Q: The target is a methyltransferase type 12 domain-containing protein from Actinomycetes.

Target sequence: MSRLVYSALLALGRFNDRHPWSHNDAYARWILRQARQVRHTGGTLALDVGCGTGNLLARLAPLFESVTGIEPDQPTATRARQHLRNVANAEVRTVAFADVGEKEYDLITLVAVLHHLPLQETLRRVRALLRPGGRVVIVGVARDEPEDWPWSILSLVLNPLVGLAVHPRPALATPSHMTAPVSEPDETFAEIARVLRTELPGARIRRGLFWRYTATWRHPGTTS

Starting minibinder: MTKEEIISKLQAIIKTANTQKTNVQEMFEGSEDEEDVEYKDDSSEVMDAIMSVSNALIEEVKAQ

Predicted starting complex, target first:
């Protein structure tokens, strides 16, 4: 028993030492893998809903002919435009998602934004704005429930603060697009998953650590 | 807490750790990027260690 526990503590310490902020970085790398797959199938247009200060948008821009970020908060959108001023194929629009228009996209990303939006209506709108063969990629936040306790315990074990105790100087600053949202999520994972399956049939939905979930959905390519 | 309740909670941890291990493997399936491979391997190592400790604890509880 004690040797097994010691091995587990070494593995945990090593993980936290090598990946002190890596959950945020791993989600970002995963989003970019999704984006590359969309590009490889011929996708050219990307929309980032709630683009914040434009960090993800800047990383999407080299992959696509055109990238659009929407950010309804004017001070945040202004900072995003400044950040992206030398990225010729990136546009930031100061509009709410409800007002984005009818232009269709090959990739739509929603990162830490869906819990601020009316869930069912937003997903219906996303479906309408995706081209056939296009993909929506979601990294969301869900309300914690008592039955989520095993995920909560694992999240606490892998908390970056444990990594800080092993390494007193963090290797990386927290990426701004992955910081905690200002408002609490209203929906549980079960409620979100039910609505996702209804509105985006065949969506791949996974619960993740740190009270997050991922979802992807490819618009069926049939034209009738 | 009864023996059965303790075992049930440890089994829930094992199931969740295995799910997390699988999810990370699928997130980066087929990637040869060094950071992705390192993250998969290190994450799997931690999840395997958690499952191993939890399984050993189940056996100790059963022996009581």
């Amino acid at each position: 028993m004690s040797r097994l526990v010691y091995s587990a503590l070494l593995a945990l310490g090593r993980f936290n030492d090598r990946h002190p902020w890596s959950h945020n970085d791993a989600y970002a790398r995963w989003i970019l893998r999704q984006a590359r797959q969309v590009r490889h199938t011929g996708g050219t247009l990307a929309l980032d809903v709630g683009c914040g200060t434009g960090n993800l948008l800047a990383r999407l821009a080299p992959l696509f002919e055109s990238v659009t970020g929407i950010e309804p908060d004017q001070p945040t959108a202004t900072r995003a435009r400044q950040h992206l001023r030398n990225v010729a194929n990136a546009e930031v629009r100061t509009v709410a998602f409800a007002d984005v228009g009818e232009k269709e996209y090959d990739l739509i990303t929603l990162v830490a934004v869906l819990h601020h939006l009316p869930l069912q209506e937003t997903l219906r709108r996303v479906r309408a704005l995706l081209r056939p063969g296009g993909r929506v990629v979601i990294v969301g936040v869900a309300r914690d429930e008592p039955e989520d306790w095993p995920w909560s315990i694992l999240s606490l074990v892998l908390n970056p603060l444990v990594g800080l105790a092993v390494h007193p100087r963090p290797a990386l600053a927290t990426p701004s697009h992955m910081t905690a949202p200002v408002s609490e999520p209203d929906e549980t994972f079960a409620e979100i998953a039910r609505v996702l399956r209804t509105e985006l049939p065949g969506a791949r939905i996974r619960r993740g650590l740190f009270w997050r979930y991922t979802a992807t959905w490819r618009h069926p390519g049939t034209t009738s | 807490m009864t023996k059965e309740e303790i075992i049930s909670k440890l089994q829930a941890i094992i199931k969740t750790a295995n799910t997390q291990k699988t999810n990370v493997q699928e997130m980066f399936e087929g990637s040869e990027d060094e950071e992705d491979v390192e993250y998969k391997d290190d994450s799997s190592e931690v999840m395997d260690a958690i499952m191993s400790v939890s399984n050993a604890l189940i056996e100790e509880v059963k022996a009581q």

All structures and binding changes here are computed by a structure prediction model, not measured.

What do S31Y, in the binder's loop, and V53A, in helix 2, do?

A: Predicted affinity falls. Y31 rests against the target's R33 but loses serine's hydrogen bond to it. A53 still meets the target's L4 and V5, with less hydrophobic bulk. Either could cost binding, and the starting design remains the current lead.

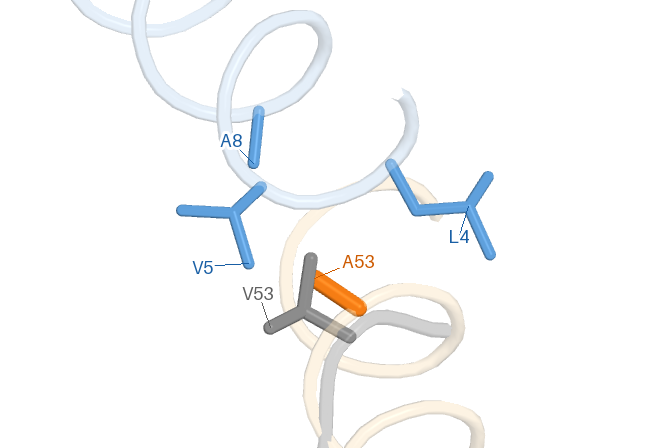
V53A beside the target's L4, V5 and A8, with the old side chain gray, the new one orange and target residues blue. The close-ups each come from a single predicted structure, whose polar contacts are dashed; a bond that most other predictions lack is treated as absent in the text.

Q: What about Q20F and M27Y, both in helix 1?

A: The pair is predicted to be neutral. F20 keeps the target's W151 and L209 and adds L158. The binder's Y27 stays against the target's W30 and hydrogen-bonds to T214 and, through its backbone, R33, but loses the target's Y27. The added contacts bring no net gain, so neither mutation is kept.

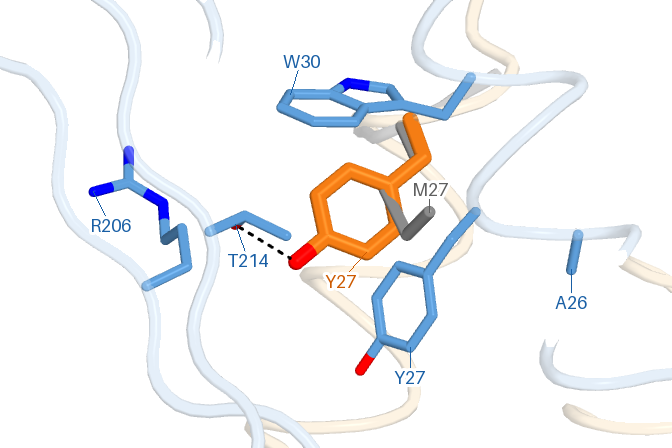
M27Y with the target's A26, Y27, W30, R206 and T214.

Q: And E45D with I50L, in helix 2?

A: Predicted binding is essentially unchanged. The shorter D45 loses the target's A11 but keeps the salt bridge to R14, and leucine meets the target's L154 as isoleucine does. Preserving charge and hydrophobicity seems sufficient, and the current lead stays.

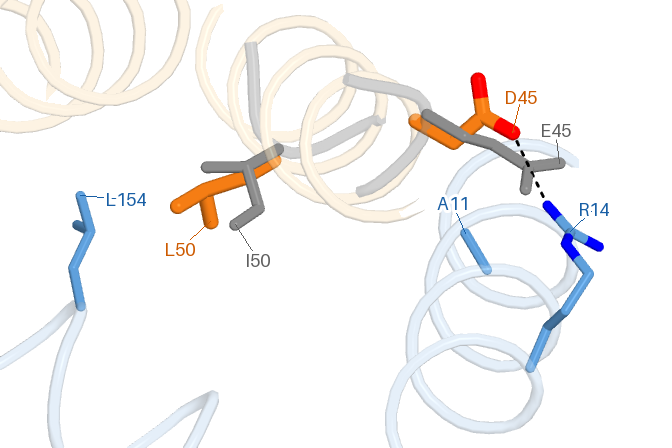
E45D and I50L with the target's A11, R14 and L154.

Q: How does a design with A17V and Y39E fare?

A: It is expected to be a weaker binder. Its pose is too uncertain to describe. In the current lead, A17 only grazes the target's L154, while Y39 lies against the target's F15, H19, S22 and A26. Replacing that broad ring with a charge is the likelier cause, though it is not isolated.

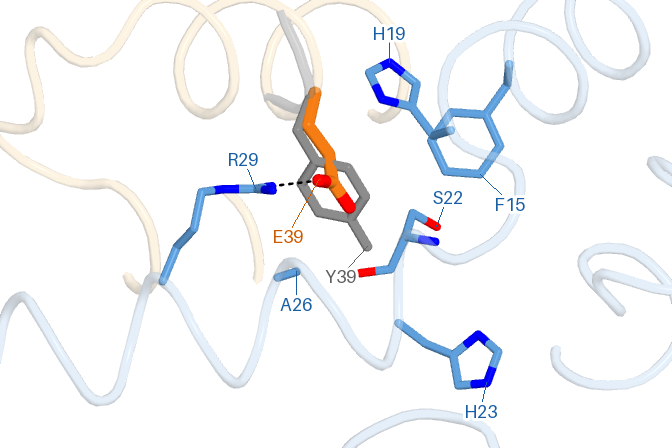
Y39E with the target's F15, H19, S22, H23, A26 and R29.

Q: What happens with E38D and A56V, in helix 2?

A: They are predicted to be deleterious. In the current lead, E38 touches the target's H19 and forms a salt bridge with R18, while A56 meets the target's M1. The variant has no reliable pose, so contacts cannot explain why these modest changes hurt.

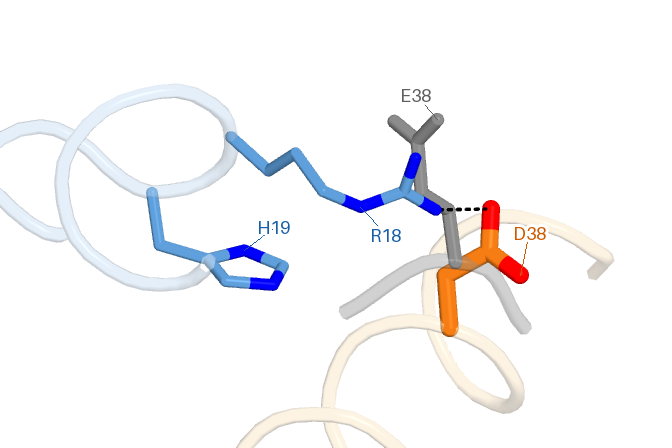
E38D with the target's R18 and H19.

Q: What about E29K in the loop, together with E38S?

A: Predicted binding is reduced. K29 loses the backbone hydrogen bond to the target's R33, and S38 gives up the R18 salt bridge, only brushing H19. The binder shifts, taking its K9, A12 and I13 off the target's W149. A lysine near the target's arginines may be unfavorable, but either mutation could contribute.

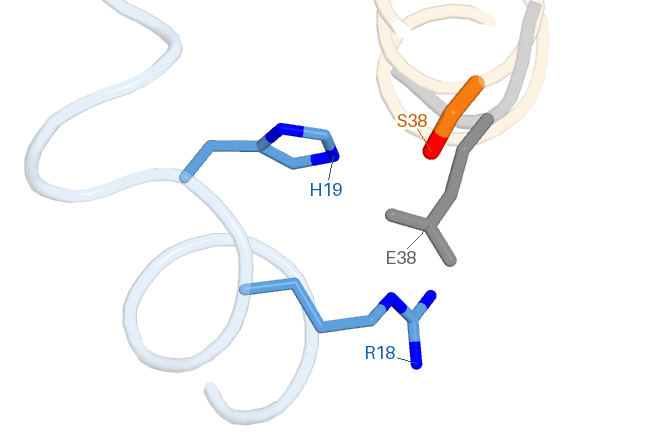
E38S with the target's R18 and H19.

Q: And D36E with A56K, both in helix 2?

A: Predicted affinity rises. D36 forms a salt bridge with the target's R29, whereas the longer E36 lies along R29 and pairs with R33. The binder's E35 takes over the R29 bridge. K56 adds the target's L4 to its M1 contact, plausibly through lysine's hydrocarbon stem. Extra reach may help at either site, and both mutations enter the current lead.

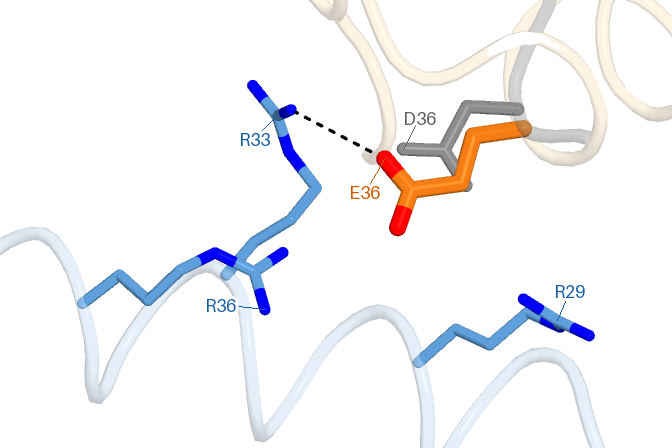
D36E with the target's R29, R33 and R36.

Q: What does Q20Y do alongside E38S?

A: The combination is predicted to be advantageous, and both are carried forward. Y20 meets the target's W151 and L209, as glutamine does, and its ring may suit these nonpolar neighbors better. S38 trades the R18 salt bridge for side-chain and backbone hydrogen bonds to the target's H19. Credit cannot be divided, but that bridge appears dispensable here.

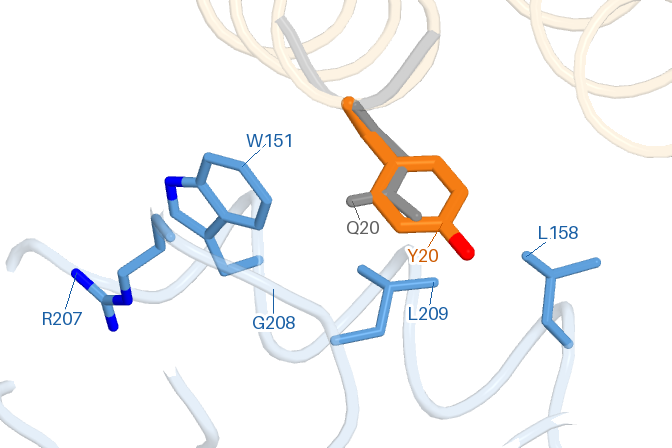
Q20Y with the target's W151, L158, R207, G208 and L209.

Q: How about K9R, in helix 1, with E29K?

A: Predicted affinity falls sharply. R9 still lies against the target's W149, and K29 keeps the backbone hydrogen bond to R33, so contacts do not explain the drop. Both designs containing E29K do worse, which suggests repulsion from the target's arginines without clearing K9R.

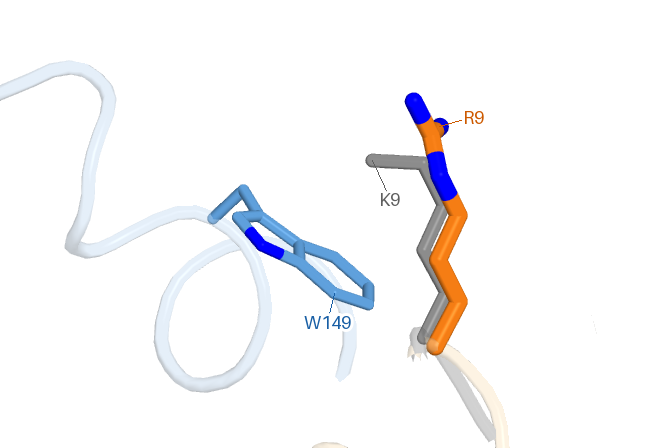
K9R with the target's W149.

Q: What follows from F28L and E29D, where helix 1 meets the loop?

A: They are predicted to be severely damaging. F28 spans the target's A26, R29, W30 and R33, whereas L28 merely skims R33. D29 loses the backbone hydrogen bond to R33. Elsewhere, the binder's Y39 leaves the target's S22 and A26, and its E26 loses a salt bridge to R204. The ring probably anchors this region, though the shorter acid may share the blame.

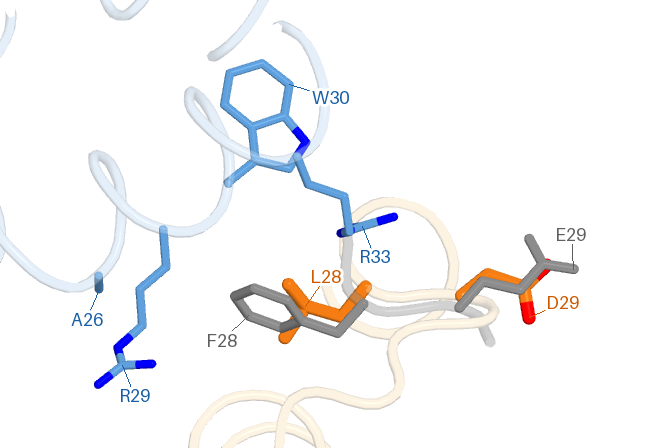
F28L and E29D with the target's A26, R29, W30 and R33.

Q: And A12I, in helix 1, with E45D?

A: These are predicted to be tolerated, without a gain, so the current lead stands. I12 adds the target's P150 to its W149 contact, suggesting room for a larger hydrophobic residue. D45 again loses the target's A11 while retaining the R14 salt bridge.

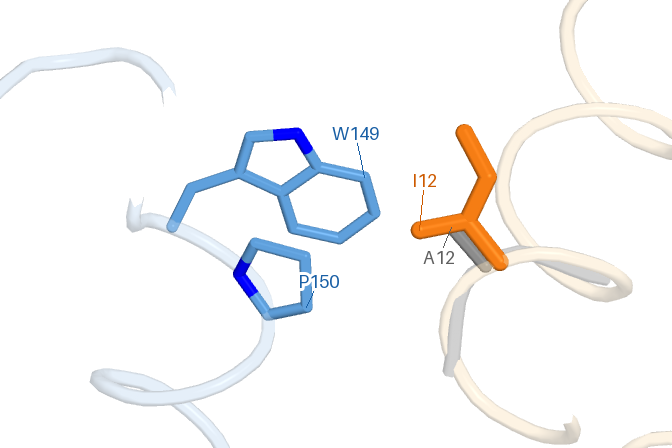
A12I with the target's W149 and P150.

Q: What about Y20M and V46D?

A: This design is expected to be a much weaker binder. M20 retains tyrosine's partners, the target's W151 and L209. V46 sits among the target's A11, L12, F15 and L158, but D46 keeps only F15 and forms a salt bridge with R18. The binder's Y39 also loses F15. A charge in this hydrophobic patch is the likely problem, although losing the ring at position 20 may matter too.

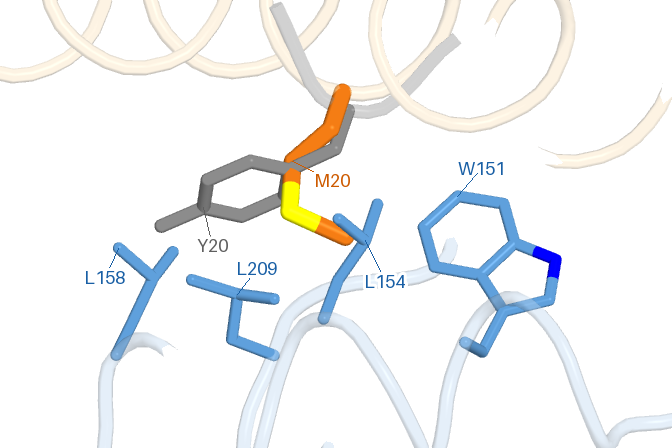
Y20M with the target's W151, L154, L158 and L209.

Q: How do S38Q and D42Q, in helix 2, compare with the current lead?

A: Predicted binding is about the same, and neither is kept. Both positions lose their hydrogen bonds to the target's H19. Q38 hardly reaches R18, while Q42 loses the R18 salt bridge and retains only F15. These polar contacts apparently contribute little, perhaps because water competes for them.

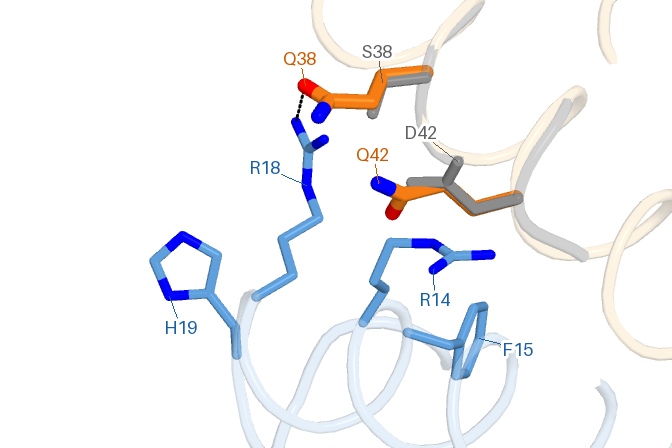
D42Q and S38Q with the target's R14, F15, R18 and H19.

Q: What about S43D and I50M, also in helix 2?

A: The pair is predicted to be deleterious. S43 only grazes the target's F15, whereas D43 hydrogen-bonds to H23. M50 adds the target's V157 to its L154 contact. However, the binder's Y39 leaves the target's F15 for D25 and R29, a rearrangement that may outweigh the additions.

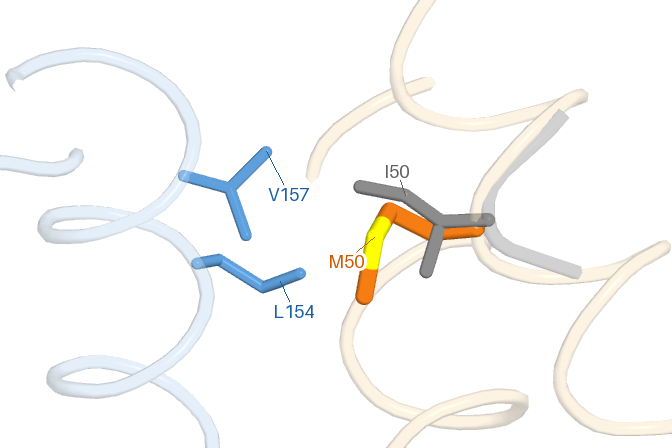
I50M with the target's L154 and V157.

Q: And T19E, in helix 1, with S43T?

A: Predicted binding is improved, and both are kept. E19 rests on the target's W151 as threonine does, and T43, like serine, makes only glancing contact with F15. Contacts do not explain the gain, though glutamate generally favors helices more than threonine.

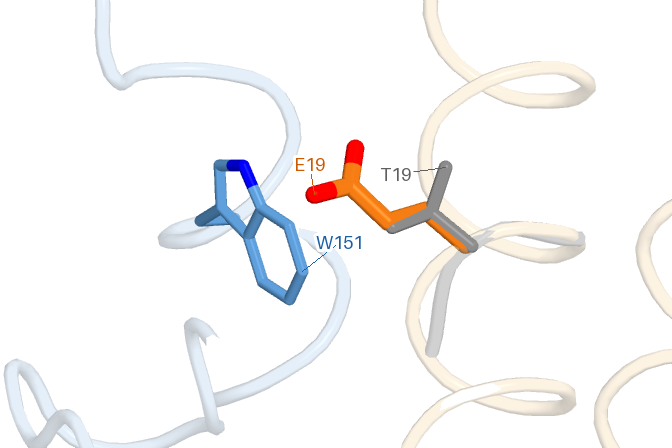
T19E with the target's W151.

Q: Which design is best overall?

A: The one carrying T19E, Q20Y, D36E, E38S, S43T and A56K. It has a confidently modelled interface and is predicted to bind far better than the start.

Final sequence: MTKEEIISKLQAIIKTANEYKTNVQEMFEGSEDEEEVSYKDDTSEVMDAIMSVSNKLIEEVKAQ

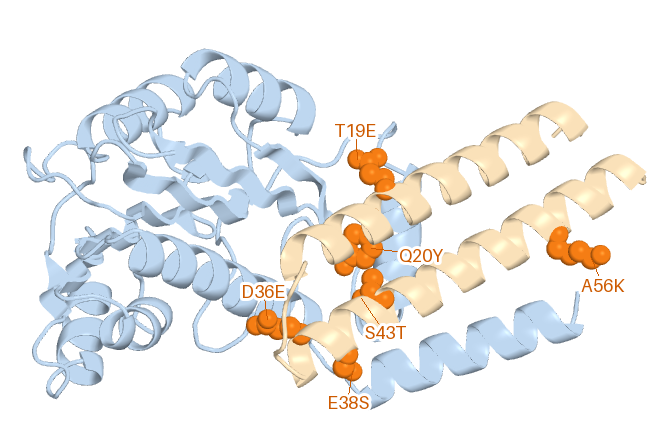
The final complex, with the target pale blue, the binder pale orange and side chains that differ from the start as orange spheres.

Q: What does this target want from a binder?

A: With the caveat that mutations come in pairs, the predictions favor aromatic residues at binder positions 28 and 39, against the target's W30 and F15 respectively, and tyrosine at 20, beside W151 and L209. They favor hydrophobic residues at binder positions 46, 50 and 53, and acids at 26, 35 and 36, facing the target's R204, R206, R29 and R33. The best design also has glutamate at 19 and 29, threonine at 43 and lysine at 56, while positions 12, 42 and 45 appear more forgiving.

The predictions disfavor designs that remove the ring at 28 or 39, put an acid at 43 or 46, or replace the glutamate at 29, even when they gain contacts elsewhere.